Researcher: The target is a blue (type 1) copper domain-containing protein from Flavobacteriaceae, with this sequence: MISLKTKRLLQFVFVLGIGIPAIAQGTPKKYKVEIRKMKFIPANISVKKGDTIVWINKDFYPHDVTDEKNRAWSSKQFGQNETWSKVITKDEDYFCDLHKTMKGTIRVNK

The starting binder is a nanobody: QVQLQESGGGLVQAGGSLRLSCAASGNISVSDDMGWYRQAPGKEREFVAAILSDGSTYYADSVKGRFTISRDNAKNTVYLQMNSLKPEDTAVYYCASQSLPYWGQGTQVTVSS

Modelled complex:
């Protein structure tokens, strides 16, 4: 059985020198942002390019995470204890489109 | 044993009004965040209204201006006043508390055209 990512790459294992994955760059990290009491916690977070942010809604009413600049991306509404995640490739400003005063920022470390 | 008990549902004509009640018992205080959800046949449960511990209120767009959530701390009870009812408001209405994963049994609201 081939794992999601690694086994697709390792289908080249028959190739000589498969022991040279130049992919030894650091493992992407996951960060948690809680949504609680109508706030993103933390509201402002710095990550490295390729890291993942996982939002978890701890309020019993729904929230979303939506691109503030032009709504180029959005979660759907998600309810209590549900999560949504995004791989971060650039700086983002976001908000909850259900509760427009709830705002957060993501900054990519250099 | 903690419990939320909904009541006040019924059959009403379009344009009518109903008031739902949610009595909390046990360790649940209605002074925390409280709210209402509803579920129509064949649909997922949807958010209707919330009242937060600081008294702030929030409503689904489909009910804004028609529904009002309130509470009475002395009776440990939350209310949903539903005015200008429409057939699409037909659903089982559930009370919710921030501190519980439990739903009440719900109360049926049926709005006839």
């Amino acid at each position: 059985m081939i794992s999601l990512k690694t086994k697709r790459l390792l289908q080249f294992v028959f190739v000589l020198g498969i022991g040279i994955p130049a992919i030894a760059q650091g493992t992407p990290k996951k960060y948690k942002v809680e949504i609680r009491k109508m706030k993103f916690i933390p509201a402002n977070i710095s990550v490295k390019k390729g890291d993942t942010i996982v939002w978890i809604n701890k309020d019993f009413y729904p929230h979303d995470v939506t691109d503030e600049k032009n709504r180029a991306w959005s979660s759907k509404q998600f309810g209590q204890n549900e999560t949504w995640s995004k791989v971060i490739t650039k700086d983002e400003d976001y908000f909850c489109d259900l509760h427009k005063t709830m705002k957060g920022t993501i900054r990519v470390n250099k | 044993q903690v419990q939320l008990q909904e009541s006040g549902g019924g059959l009403v004509q379009a344009g009518g009004s109903l008031r739902l009640s949610c009595a909390a018992s046990g360790n649940i205080s209605v002074s925390d965040d409280m709210g209402w959800y509803r579920q129509a046949p064949g649909k997922e449960r949807e958010f209707v209204a919330a009242i937060l511990s600081d008294g702030s209120t929030y409503y689904a767009d489909s009910v804004k201006g028609r529904f009002t959530i309130s509470r009475d701390n002395a009776k440990n009870t939350v209310y949903l006043q539903m005015n200008s009812l429409k057939p699409e408001d037909t659903a089982v209405y559930y009370c919710a508390s921030q501190s519980l994963p439990y739903w009440g049994q719900g109360t049926q609201v049926t709005v006839s055209s």

How does it sit on the target?

Modeller: It has no reliable placement, so its contacts are unknown. All structures and binding changes here are computed predictions, not lab measurements. Numbering runs sequentially along each chain, without an antibody scheme. Each trial is compared with the parent sequence, the best design up to that point.

Researcher: Take S56D, in the binder's CDR2. What is the net effect on binding?

Modeller: A predicted net loss. The added negative charge leaves the placement uncertain, so no contact explains the result.

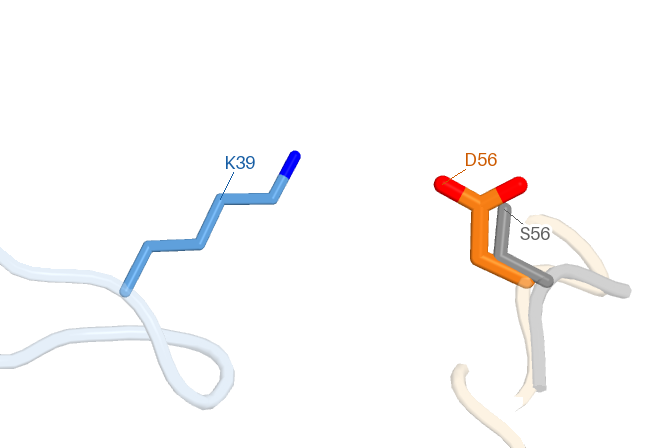
S56D is overlaid near target K39, with the old side chain gray, the new one orange and target residues blue. Only one of the repeated predictions is pictured each time, with dashes for its possible hydrogen bonds; the discussion ignores those that don't recur across predictions.

Researcher: Identify the impact of Q98I, in CDR3.

Modeller: Predicted binding strength decreases. Trading a polar amide for a branched hydrocarbon yields no dependable interface.

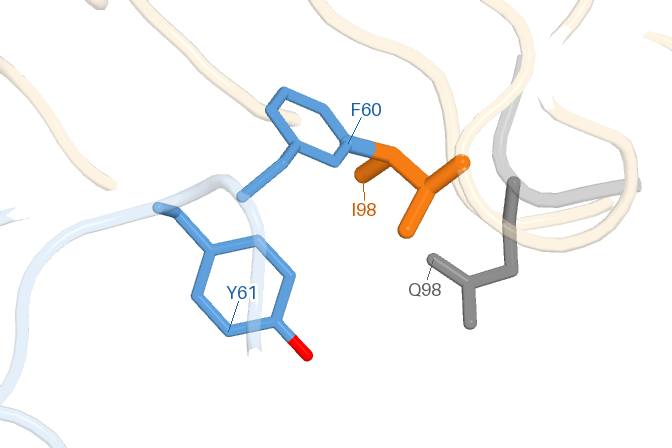
Q98I is overlaid near target F60 and Y61.

Researcher: Do D33Y in CDR1 and S97V and Q98H in CDR3 together strengthen or weaken binding?

Modeller: They are predicted to weaken it. The binder remains unsettled, and their effects can't be separated.

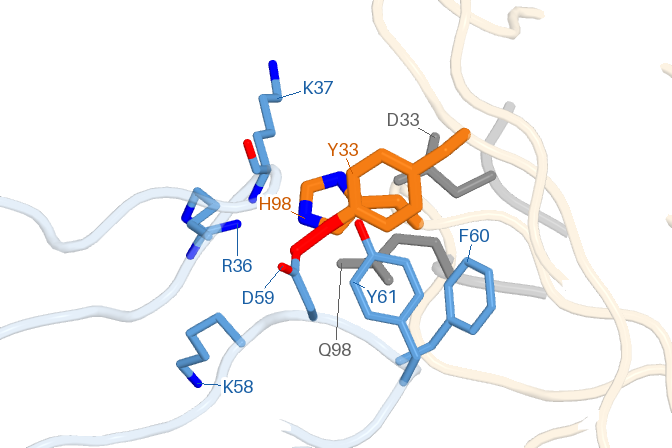
D33Y and Q98H appear with target R36, K37, K58, D59, F60 and Y61.

Researcher: Is Y58D, in CDR2, worth pursuing?

Modeller: No, it is expected to bind worse. An aromatic ring gives way to a short acid, but with neither design firmly placed, the cause is unclear.

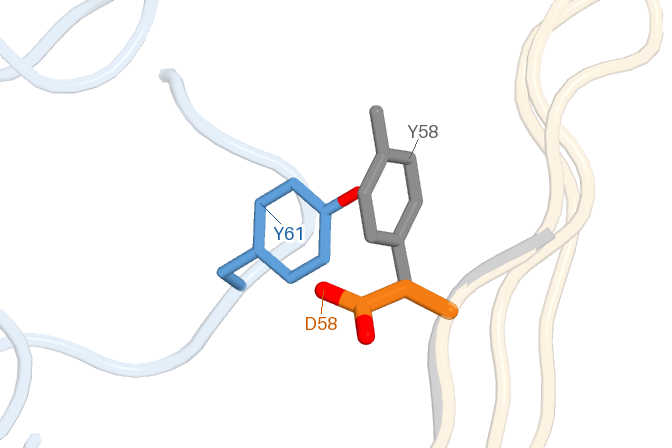
Y58D is overlaid near target Y61.

Researcher: Evaluate M34W, Y58I and Q98W, one in each CDR: better, worse or equivalent?

Modeller: A worse binder, as modelled. These hydrophobic side chains bring no trustworthy placement.

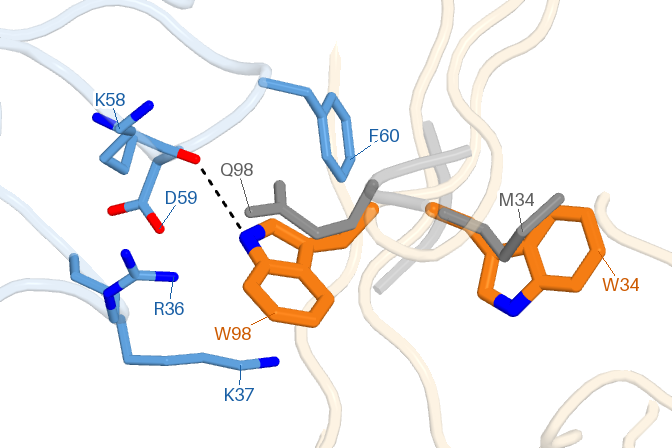
Q98W and M34W appear with target R36, K37, K58, D59 and F60.

Researcher: What is the net effect of A96E, at the start of CDR3?

Modeller: A computed net loss. A longer, charged side chain replaces a methyl group, and the contacts are still too uncertain to interpret.

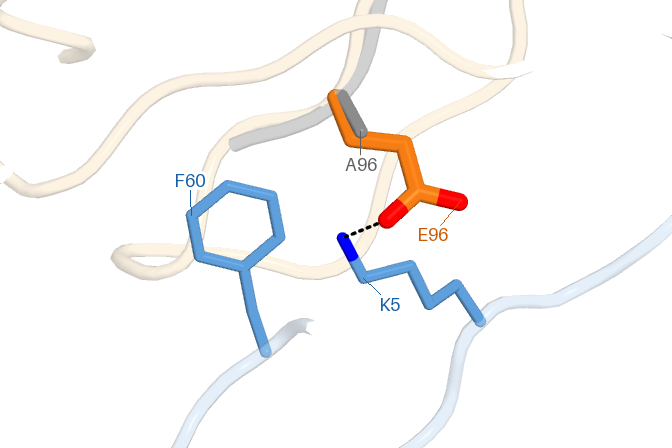
A96E is overlaid near target K5 and F60.

Researcher: How do S53W and Y58F in CDR2, with Q98R in CDR3, affect binding?

Modeller: Predicted strength decreases, again without a credible interface. The starting design remains the parent sequence.

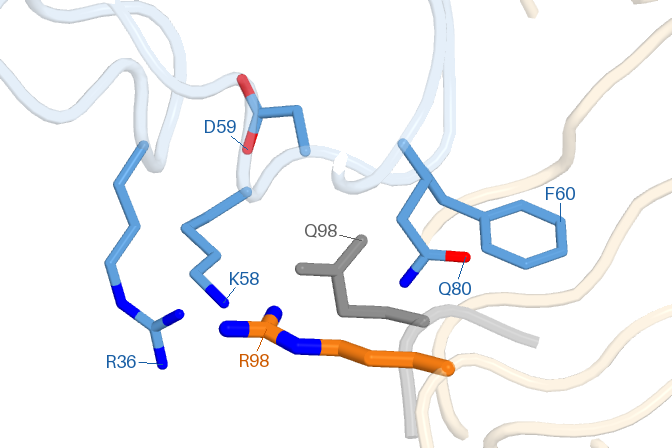
Q98R appears with target R36, K58, D59, F60 and Q80.

Researcher: Do L52Y in CDR2 and Q98K and L100G in CDR3 strengthen or weaken it?

Modeller: They are predicted to strengthen it, and this becomes the parent sequence. The binder now has a defined position. Its Y52 lies against target K37 and D59 and hydrogen-bonds to D59, which leucine's side chain cannot do. Binder G100 only grazes target Q80 and N81, while K98 sits near the like charge of target R36. The tyrosine is a plausible anchor, but this trial can't divide the credit.

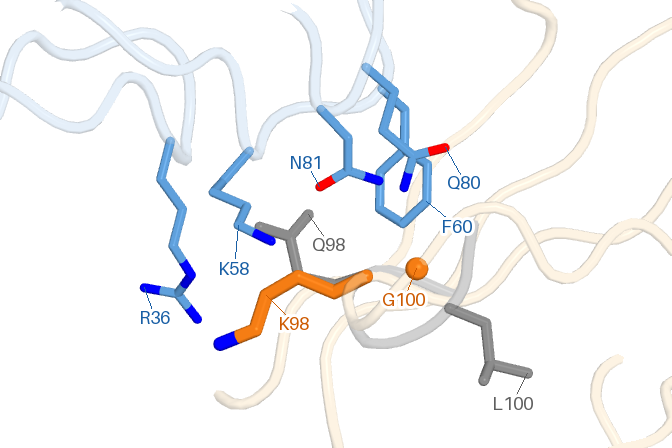
Q98K and L100G are overlaid near target R36, K58, F60, Q80 and N81.

Researcher: Binder S53, in CDR2, hydrogen-bonds to target R36. Is S53D worth pursuing?

Modeller: Yes, it is predicted to bind better and is carried forward. D53 forms a salt bridge with R36, and binder K98 gains a contact with target K58. A carboxylate probably suits the positive arginine better than a neutral hydroxyl does.

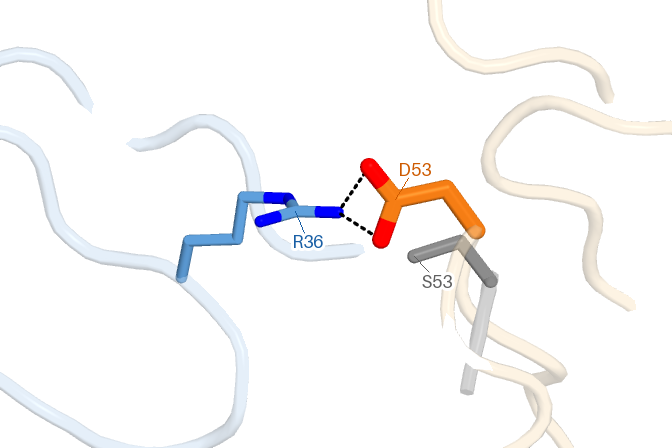
S53D appears with target R36.

Researcher: Binder A50, in CDR2, rests against target F60. Evaluate A50L.

Modeller: A far worse binder in the prediction, and no longer reliably placed. Leucine can suit an aromatic neighbour, but there is probably room here only for something small.

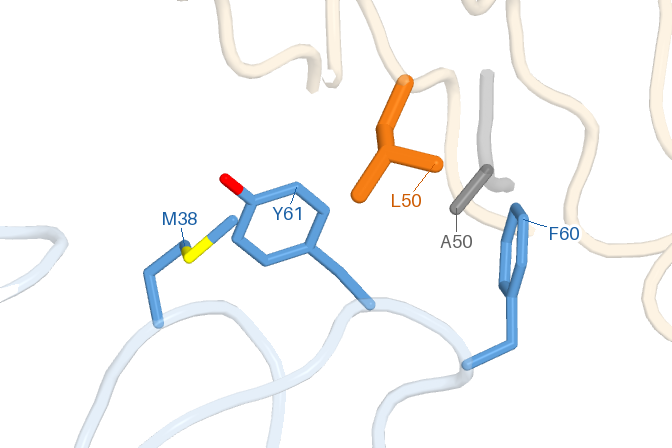
A50L appears with target M38, F60 and Y61.

Researcher: Binder S97, in CDR3, makes a backbone hydrogen bond to target Q80. What is the net effect of S97N?

Modeller: Essentially none is predicted, so the parent sequence stays. N97 keeps that bond, as one might expect when the backbone makes it. Binder K98 loses its contact with target K58 at no evident cost.

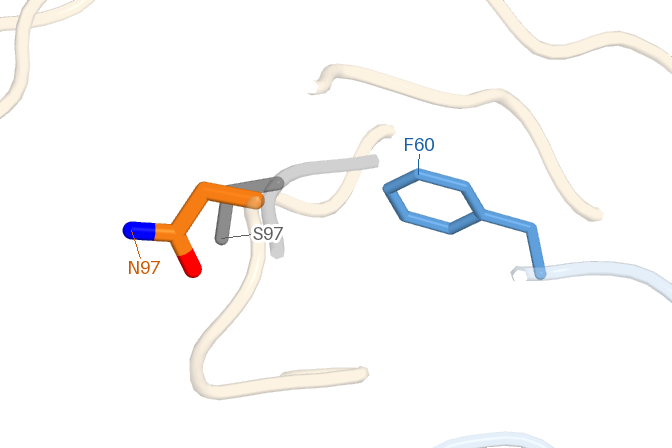
S97N appears with target F60.

Researcher: Binder Y52 touches target K37 and D59, hydrogen-bonding to the latter. Identify the impact of Y52L.

Modeller: Predicted binding strength falls sharply, and the placement becomes uncertain. This lone reversal shows that the parent sequence depends on the tyrosine, probably for both its flat ring and its hydroxyl.

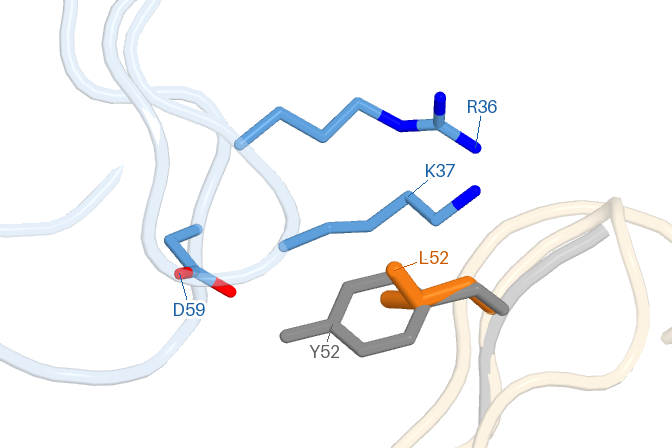
Y52L is overlaid near target R36, K37 and D59.

Researcher: Binder D33 and D53 both form salt bridges with target R36, and D33 also touches F60. Binder Y58 lies against target M38 and Y61. Do D33G, D53L and Y58F strengthen or weaken binding?

Modeller: They are predicted to weaken it greatly, leaving no dependable interface. Removing the acids around R36 is a likely cause, although the loss of Y58's hydroxyl may contribute.

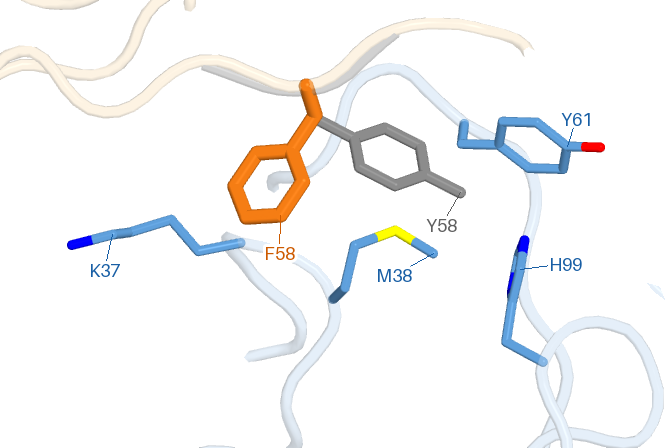
Y58F is overlaid near target K37, M38, Y61 and H99.

Researcher: Binder D53 pairs with target R36, and D54 with target K37. Binder K98 lies near R36, touches target K58 and makes backbone hydrogen bonds to Q80 and N81. Is the combination D53Y, D54W and K98S worth pursuing?

Modeller: No, it is expected to bind worse. Y53 meets target K37, W54 meets K37 and M38, and S98 meets F60. Binder D33 switches its salt bridge from R36 to K37, F47 gains contact with target P62, and S97 loses its bond to Q80. The interface seems to shift, with aromatic contacts failing to repay the lost charge pairs, though no mutation is isolated.

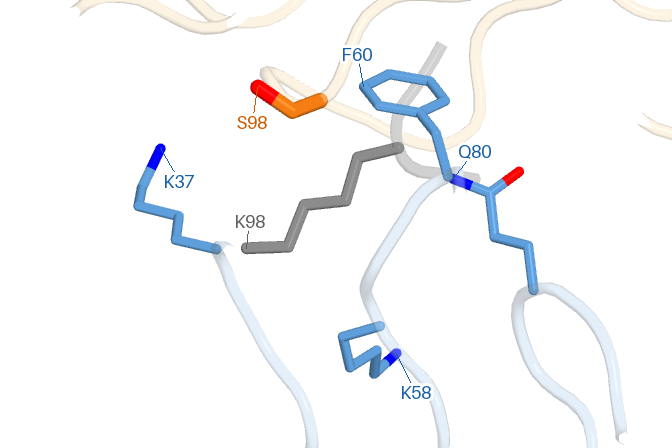
K98S appears with target K37, K58, F60 and Q80.

Researcher: Binder S56 only brushes target K37, Y58 rests against M38 and Y61, and S99 makes a backbone hydrogen bond to N81. Evaluate S56R, Y58S and S99A together.

Modeller: A worse binder, as modelled. R56 brings positive charge near target K39, S58 hardly reaches Y61, and A99 only skims Q80 and N81. Binder K98 also leaves target K58. Repulsion and the missing ring could each account for the decline.

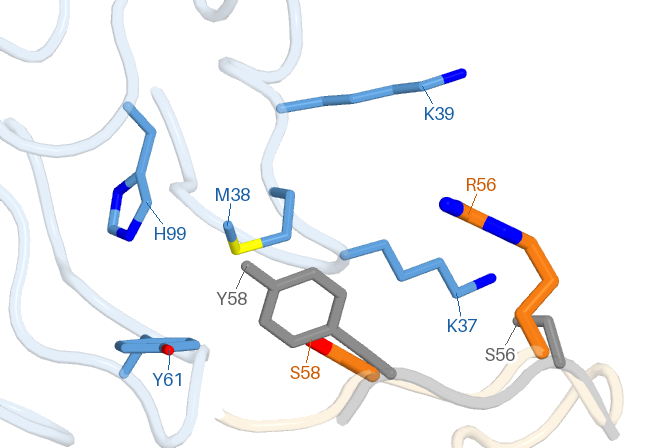
Y58S and S56R appear with target K37, M38, K39, Y61 and H99.

Researcher: Binder G35, in CDR1, grazes target F60, Y52 engages K37 and D59, and G100 grazes Q80 and N81. What is the net effect of G35M, Y52D and G100T?

Modeller: A large predicted loss, with no reliable placement left. D52 gives up the tyrosine and could put an acid beside target D59. Replacing the glycines may also cause crowding, but the causes can't be separated.

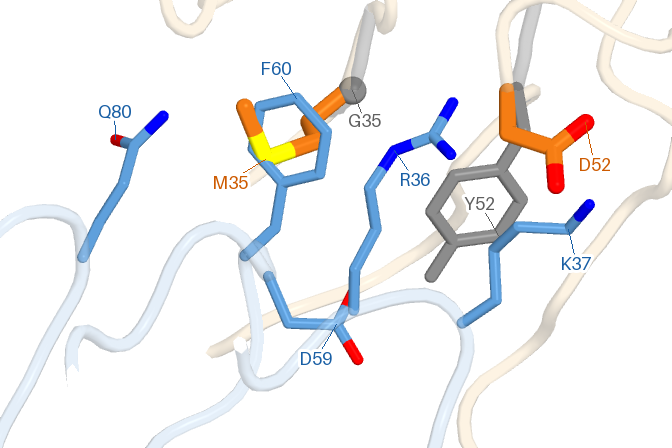
Y52D and G35M are overlaid near target R36, K37, D59, F60 and Q80.

Researcher: Binder S56 still makes only light contact with target K37. Identify the impact of S56D on this parent sequence.

Modeller: Predicted binding strength increases greatly, giving a new parent sequence. D56 lies against K37 and forms a salt bridge with it. Binder Y52 gains contact with target R36, G100 makes a backbone hydrogen bond to N81, and P101 meets Q80, while K98 leaves K58. The same mutation was unfavorable in the starting design, so the acid probably helps only once other residues hold CDR2 beside the lysine.

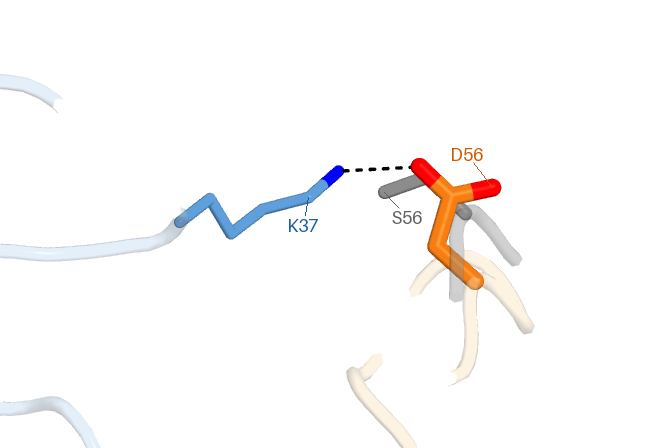
S56D appears with target K37.

Researcher: Binder S99, in CDR3, now just skims target Q80 and N81. Does S99E strengthen or weaken binding?

Modeller: Neither; predicted binding stays about the same, and the parent sequence is kept. E99 is similarly peripheral, and binder P101 loses its contact with Q80. The acid finds no positive partner, which may be why it adds nothing.

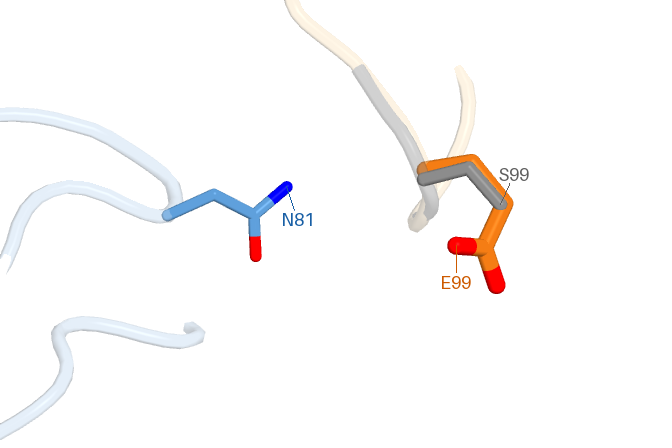
S99E appears with target N81.

Researcher: Binder D54, in CDR2, forms a salt bridge with target K37. Is D54Y worth pursuing?

Modeller: No, it is predicted to bind far worse. Y54 scarcely touches K37, binder D56 loses its close packing against that lysine, and G100 loses its bond to target N81. The lysine apparently needs an acid here even with D56 nearby, which also fits the decline in the variant containing D54W.

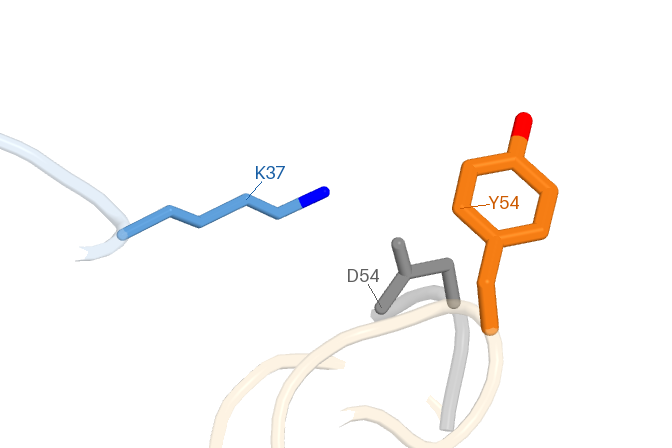
D54Y appears with target K37.

Researcher: Which design is best overall?

Modeller: The one carrying L52Y, S53D, S56D, Q98K and L100G. It has a confidently modelled interface and is predicted to bind far better than the start. Its sequence is: QVQLQESGGGLVQAGGSLRLSCAASGNISVSDDMGWYRQAPGKEREFVAAIYDDGDTYYADSVKGRFTISRDNAKNTVYLQMNSLKPEDTAVYYCASKSGPYWGQGTQVTVSS

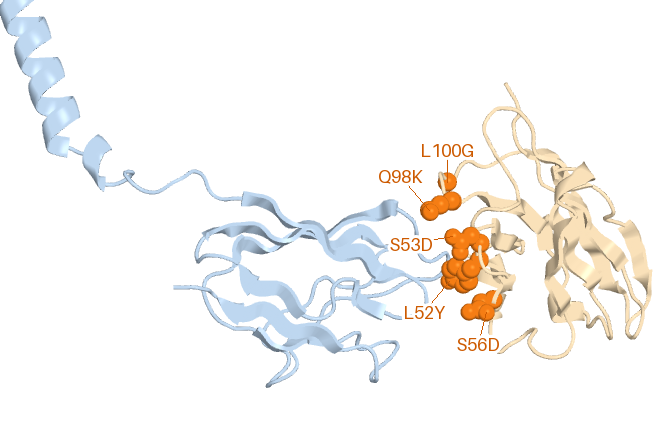
The whole final complex shows the target in pale blue and the binder in pale orange, with side chains that differ from the start as orange spheres.

Researcher: What does this target want from a binder?

Modeller: The predictions favor acids around the target's R36, in a strand, and K37, in the adjoining loop. Binder D33 and D53 pair with R36, and D54 and D56 with K37. They also favor tyrosine at binder position 52, which lies against both basic residues and hydrogen-bonds to target D59.

Next to that charged patch, the target offers hydrophobic loop residues. Its F60 is surrounded by binder D33, the small A50 and A96, and framework Y37 and F47, with Y37 also hydrogen-bonding to its backbone. Binder F47 and Y58 cover target Y61, and Y58 also meets M38. A ring at 58 looks useful, though the evidence is less direct.

Binder S97, K98 and G100 hold target Q80 and N81 through backbone hydrogen bonds, with P101 against Q80. The side chains at 97 and 99 tolerate the single polar substitutions tried. K98 remains near the like charge of R36, and neither its own value nor that of G100 is isolated.

The predictions argue against added bulk at binder position 50, losing the tyrosine at 52, exchanging the CDR2 acids for hydrophobic or aromatic residues, and probably positive charge at 56. They favor added negative charge where an already positioned loop can present it to a basic residue on the target.